Student: The target is a bacterial NifU family protein. The site is a mostly helical surface where hydrophobic side chains lie among charged ones, and the binder is a nanobody, numbered sequentially rather than by an antibody scheme.

The target sequence is: MTNDPLTITDAADASETTDTESDSEVTFEPIDLDTLNETIEYIRPALQSDGGDMVLLGANEGKVTIQLVGACGGCPMSTMTLTAGIERILRDRVPGVNEVIAV

The starting nanobody is: QVQLVESGGGVVQPGRSLRLSCAASGFISNLIIDGWYRQAPGKQRELVASINHIFGSINYADSVKGRFTISRDNSKNTMYLQMNSLKPEDTAVYYCATTRYESGETVTYWGQGTQVTVSS

Folding the sequences together gives this model.
């Protein structure tokens, strides 16, 4: 009789069977700082060719934060395109990088 | 170990066109910038056109905008400079150059140059 509250055993305790939250996409694999710096130096001549440069501000939890400076730092067309290109390269070449944020 | 060979230069009348080619031999990886430069007698070498392979942008000197077009055929490892509406002021030795990253530093390879002369 008493197990009518058995509905209580519905996975509503369910709340606990989150099968995907721990799916480990959240990797805190450390960003390889040596490779990051090397890759930034690979990119820098391309920025300097257009009169710009970048400053590495931080690298944590899969996120690399940069600042675009010089002639390209305020250039409206170039900021979105530059950030996307930098992100593609860093994700391809630097272990631990998941995204790039330009400030 | 990368060699660049320009071709297509010559003597042409004003208003005519030429197409320069720059064929690269050897293996090219980590390509950063392809470019055409020119040097007229008594002047410093100047950038004419460039392709930025990191960001995909193309840049031209103001003096050639609208008349010159840079392009690249990756299957042939060759870049081109289409030069239309040529003027006597375009007379120069034209050089191609390729910048790449290798062994921890940036390296630029240059061709030997090809003469372009625009005169009557």
């Amino acid at each position: 009789m008493t197990n009518d509250p058995l509905t209580i055993t519905d996975a509503a305790d369910a709340s606990e069977t989150t099968d995907t939250e721990s799916d480990s996409e959240v990797t805190f694999e450390p960003i390889d700082l040596d490779t990051l710096n090397e890759t930034i130096e690979y990119i820098r001549p391309a920025l300097q060719s257009d009169g710009g440069d970048m400053v590495l501000l931080g690298a944590n939890e899969g996120k690399v934060t940069i600042q675009l400076v010089g002639a390209c730092g305020g250039c409206p067309m170039s900021t979105m395109t530059l950030t996307a290109g930098i992100e593609r390269i860093l994700r391809d070449r630097v272990p631990g990088v998941n995204e790039v944020i330009a400030v | 170990q990368v060699q660049l060979v320009e071709s297509g230069g010559g003597v042409v009348q004003p208003g005519r066109s030429l197409r320069l080619s720059c064929a690269a031999s050897g293996f090219i990886s980590n390509l950063i910038i392809d470019g055409w430069y020119r040097q007229a007698p008594g002047k410093q070498r100047e950038l004419v056109a460039s392709i930025n392979h990191i960001f995909g942008s193309i840049n031209y000197a103001d003096s050639v905008k609208g008349r010159f077009t840079i392009s690249r055929d990756n299957s042939k490892n060759t870049m081109y400079l289409q030069m239309n509406s040529l003027k006597p002021e375009d007379t120069a030795v034209y050089y191609c150059a390729t910048t790449r990253y290798e062994s921890g530093e940036t390296v630029t390879y240059w061709g030997q140059g090809t003469q372009v002369t625009v005169s009557s």

How do they meet?

Tutor: Every structure and every effect on binding here comes from prediction, not measurement. In the nanobody's CDR2, I54 and F55 cover the target's Y42, I43, A46, L47, L82, I86 and I89, while N52 and N59 supply hydrogen bonds. CDR1 meets target Y42, A46 and R93, and CDR3 lies against target E38, Y42 and P45. Each design mutates the best nanobody so far, the incumbent.

Student: How does the T99K design bind compared with the start?

Tutor: It is predicted to bind more tightly and becomes the incumbent. In CDR3, T99 has no lasting contact, and K99 only grazes target P45. A positive charge may suit this acidic site, but the contacts don't explain the gain.

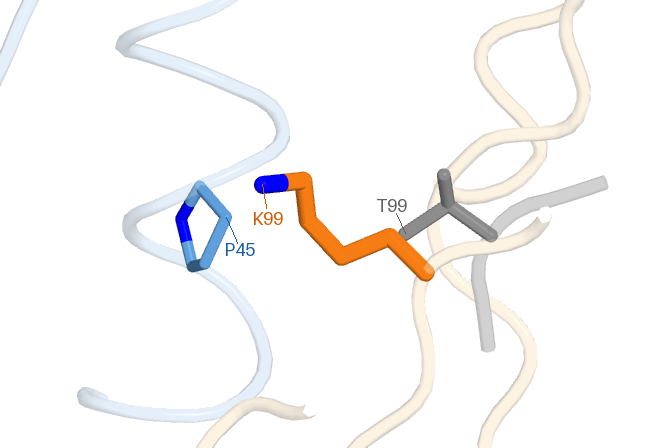
T99K beside target P45, with the old side chain gray, the new one orange and target residues blue. In every panel, a dashed line is a polar contact in that particular model; the text goes by what most predictions agree on, which may be fewer bonds.

Student: Briefly, F55Y and binding?

Tutor: It greatly impairs predicted binding. F55 nestles among target I43, A46, L47, L82 and I86. Tyrosine leaves both isoleucines and hydrogen-bonds to target D50 and the A46 backbone, while binder N52 and S57 lose their bonds to D50. The hydroxyl probably fits this greasy patch poorly, and new contacts from binder L31 and I54 don't compensate.

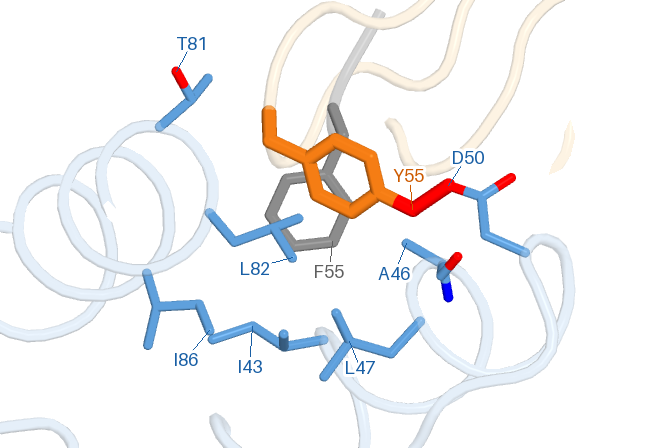
F55Y among target I43, A46, L47, D50, L82 and I86.

Student: Does N30F with N52R bind more tightly or more loosely than the incumbent?

Tutor: Far more loosely, by prediction, with no reliable placement on the target. In the incumbent, N30 of CDR1 rests on target Y42 and hydrogen-bonds to R93, while N52 of CDR2 bonds to target D50 and the A46 backbone. Larger residues may disrupt these interactions, but neither mutation can be blamed alone.

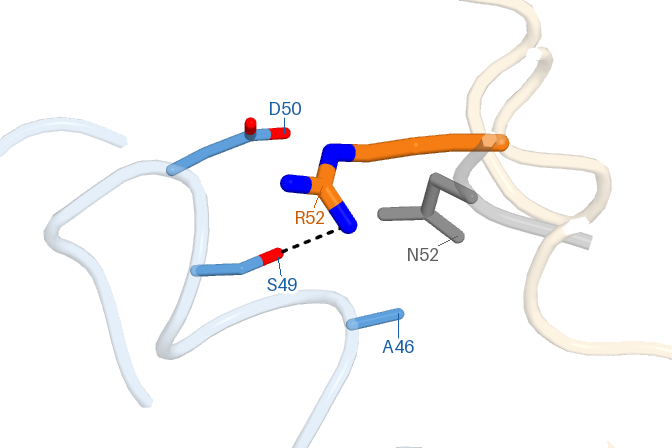
N52R near target A46, S49 and D50.

Student: Does T106F damage binding?

Tutor: It does; modelled binding suffers badly. T106 in CDR3 sits against target P45, and with phenylalanine the complex becomes uncertain. There may be too little room for a ring.

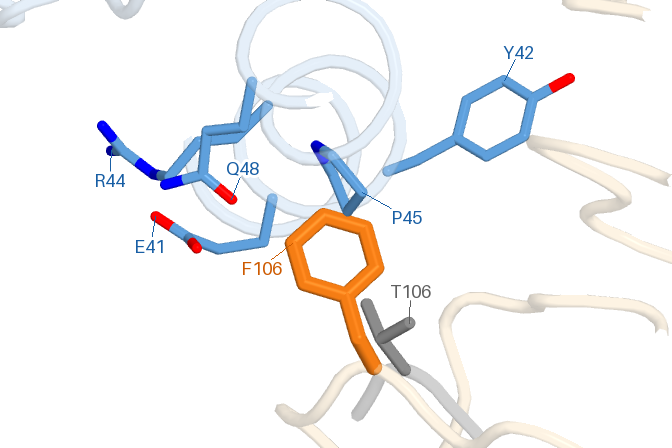
T106F laid onto the earlier design's pose, near target E41, R44, P45 and Q48.

Student: Would K99W with Y101N count as affinity maturation?

Tutor: No, predicted affinity erodes sharply, and no trustworthy arrangement emerges. In the incumbent's CDR3, K99 skims target P45, and Y101 lies across target E38, E41 and Y42. Tryptophan might crowd the loop and asparagine might cover too little, but their effects aren't separated.

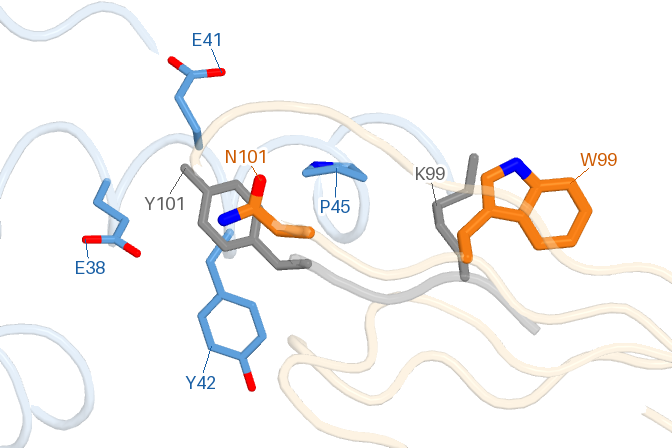
K99W and Y101N laid onto the earlier design's pose, with target E38, E41, Y42 and P45.

Student: Does F55L outperform the incumbent?

Tutor: No, it underperforms in predicted binding. Leucine keeps target L47 and L82 but gives up I43, A46 and I86. Binder I54 picks up target I43, while binder N52 loses its bond to target D50. Leucine costs less than tyrosine, suggesting that this patch prefers a side chain both large and nonpolar.

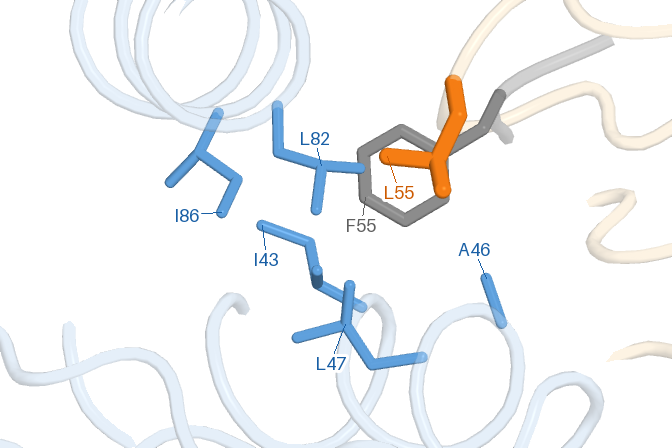
F55L among target I43, A46, L47, L82 and I86.

Student: Describe how the I33H design binds compared with the incumbent.

Tutor: It is expected to bind much more weakly. I33 in CDR1 leans on target S49, which histidine hardly reaches. That seems a small loss for so large an effect, so isoleucine may also support the binding loops.

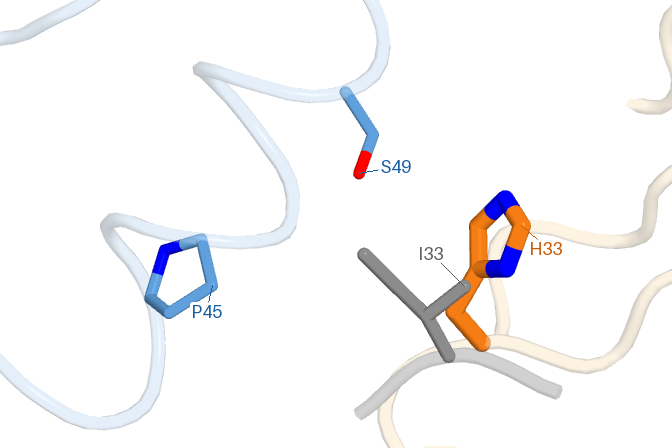
I33H near target P45 and S49.

Student: And the effect of Y101L?

Tutor: It severely impairs computed binding, leaving the docking unresolved. Leucine presumably cannot replace tyrosine's reach across target E38, E41 and Y42, and it offers the glutamates nothing polar.

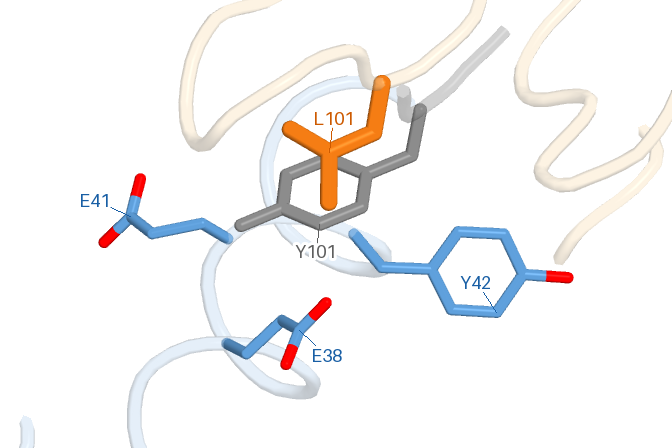
Y101L laid onto the earlier design's pose, with target E38, E41 and Y42.

Student: Is binding tighter or looser with N52Y?

Tutor: Much looser in the prediction, with no dependable bound structure. N52 sits close against target A46, bonding to its backbone and to D50. Both designs with a bulky residue here fare badly, which suggests a space suited to a small polar group.

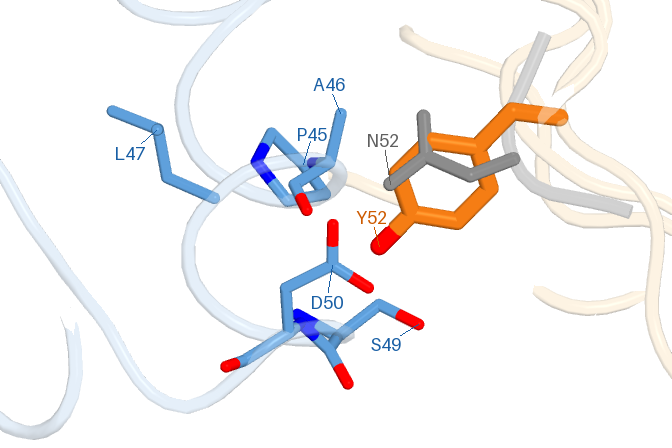
N52Y laid onto the earlier design's pose, near target A46, S49 and D50.

Student: Assess whether Y101R damages binding.

Tutor: It doesn't; predicted binding improves, and the incumbent now carries T99K and Y101R. Arginine keeps tyrosine's contacts with target E38, E41 and Y42 and adds a salt bridge to E38. Its long chain apparently preserves the packing while delivering a complementary charge.

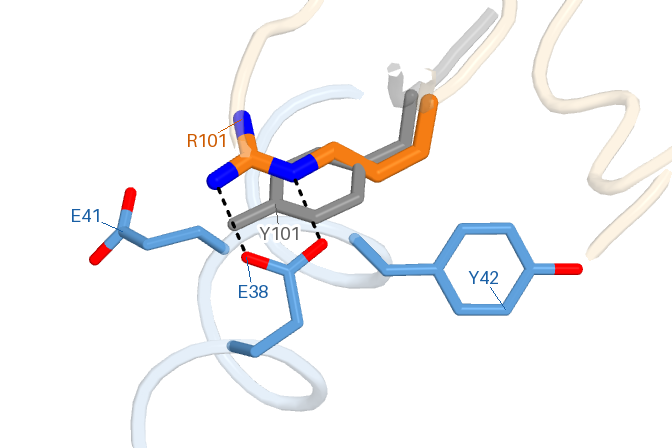
Y101R against target E38, E41 and Y42.

Student: Would N30D be an affinity-maturing mutation?

Tutor: No, computed affinity stays about flat, so N30 remains. Aspartate still rests on target Y42, and the hydrogen bond to target R93 becomes a salt bridge. The cost of taking water away from the charges may offset their attraction.

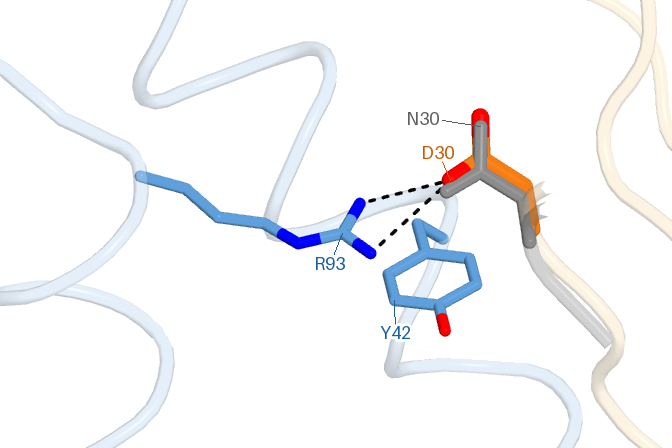
N30D beside target Y42 and R93.

Student: Is it fair to say that R101G outperforms the incumbent?

Tutor: No, it is predicted to bind far worse, and its position on the target is unclear. Glycine removes the side chain that covers target E41 and Y42 and pairs with E38. It may also make CDR3 floppier.

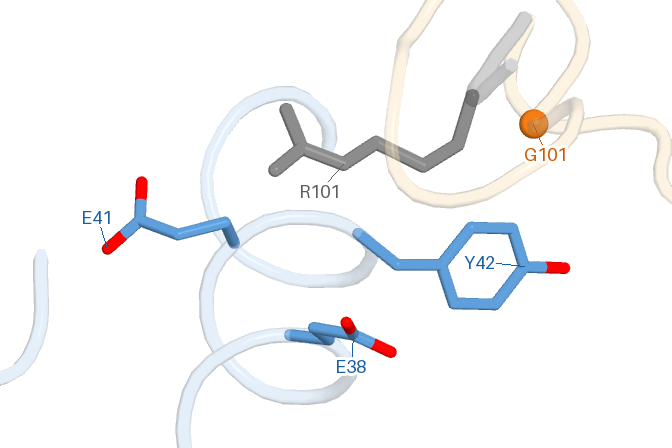
R101G near target E38, E41 and Y42.

Student: How does K99I with R101Q compare?

Tutor: It is modelled as binding more weakly than the incumbent. I99, like lysine, only brushes target P45. Q101 keeps target Y42 and hydrogen-bonds to the E38 backbone, but loses the salt bridge and the E41 contact. Binder T106 gains a bond to the target's E41 backbone, while binder N30 leaves target Y42. Losing positive charge is a plausible cause, though both mutations do that.

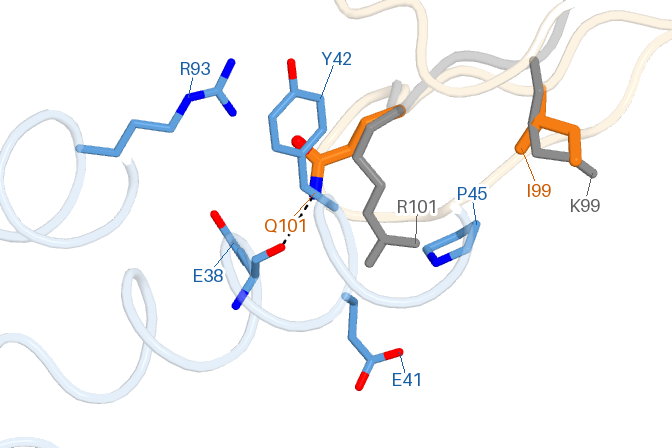
K99I and R101Q with target E38, E41, Y42 and P45.

Student: In short, what does I33A do to binding?

Tutor: It impairs it heavily in the prediction, and no convincing complex forms. In this incumbent, I33 makes only glancing contact with target P45 and S49, so contacts don't explain the drop. As with histidine, lost support for the loops is a possibility.

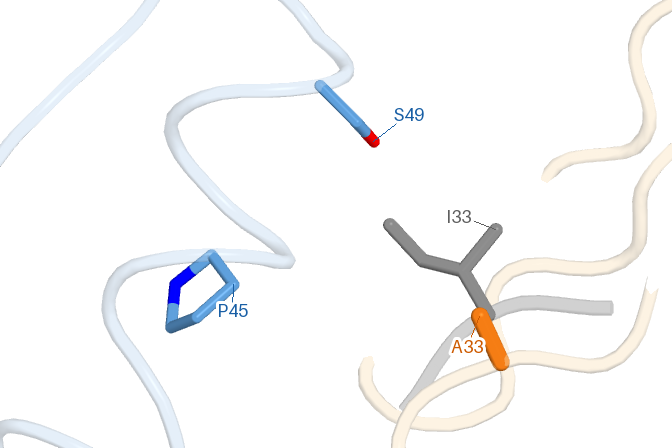
I33A near target P45 and S49.

Student: Does N30D with T108Q bind more tightly or more loosely?

Tutor: Neither; it is expected to bind about as well, and the incumbent stays. D30 again keeps target Y42 and forms a salt bridge with R93, without evident benefit. Position 108 in CDR3 has no persistent target contact as either threonine or glutamine.

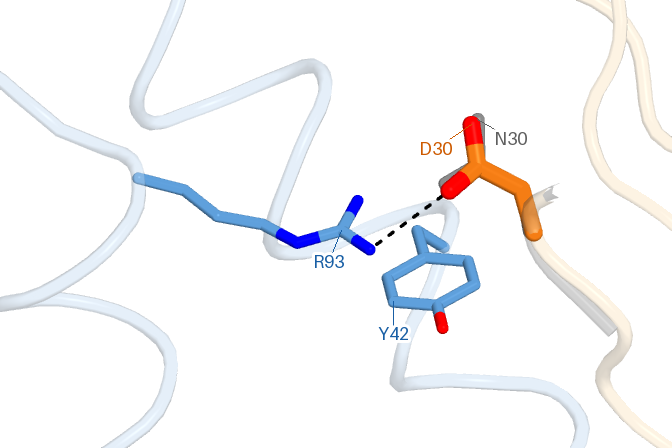
N30D with target Y42 and R93.

Student: Does S57Y with G104R damage binding?

Tutor: It doesn't; predicted binding improves, and both mutations are kept. In CDR2, S57 only hydrogen-bonds to target D50. Tyrosine retains that bond and also lies against target D50, P76 and M77, reaching a neighboring loop. In CDR3, G104 scarcely meets target E38, whereas arginine presses against it and forms a salt bridge with target D34. Broader packing and charge pairing could each help, but neither is isolated.

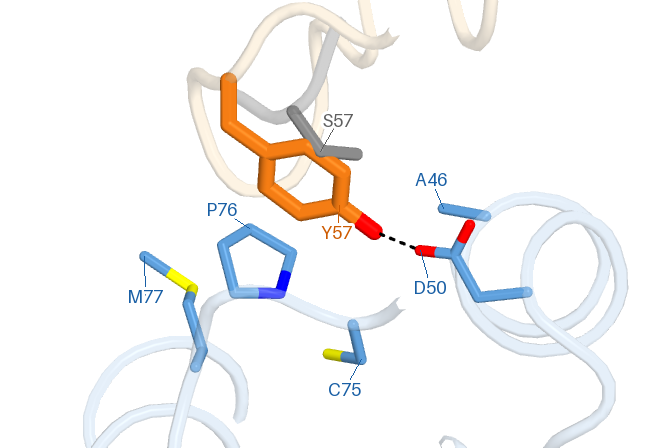
S57Y near target D50, C75, P76 and M77.

Student: Which design is best overall?

Tutor: The one carrying S57Y, T99K, Y101R and G104R. It is predicted to bind far better than the start, with a confidently modelled interface.

Its sequence is: QVQLVESGGGVVQPGRSLRLSCAASGFISNLIIDGWYRQAPGKQRELVASINHIFGYINYADSVKGRFTISRDNSKNTMYLQMNSLKPEDTAVYYCATKRRESRETVTYWGQGTQVTVSS

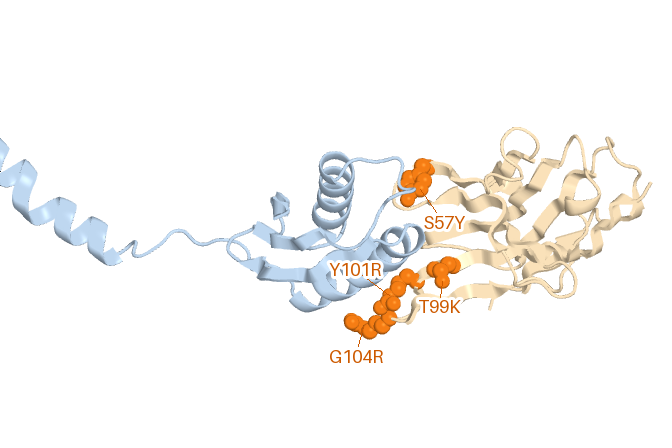
The whole complex, with the target pale blue, the binder pale orange, and S57Y, T99K, Y101R and G104R as orange spheres.

Student: What does this target want from a binder?

Tutor: The predictions favor a nonpolar center, with binder I32 and I54 over target Y42 and A46, and phenylalanine at binder position 55 in the patch around target I43, L47, L82 and I86. Around it they favor compact hydrogen-bonding residues: binder N52 to the target's A46 backbone, N59 to target D50, and N30 to target R93, where aspartate serves about equally.

They also favor positive charge in CDR3. Binder R101 combines packing with a salt bridge to target E38, and K99 helps for less clear reasons. Binder R104, facing target D34, and Y57, reaching target P76 and M77, are supported only as a pair.

The predictions argue against adding a hydroxyl or a smaller side chain at binder position 55, bulk at 52 or 106, and a shorter, uncharged side chain at 101. They also favor keeping binder I33, however little of the target it touches.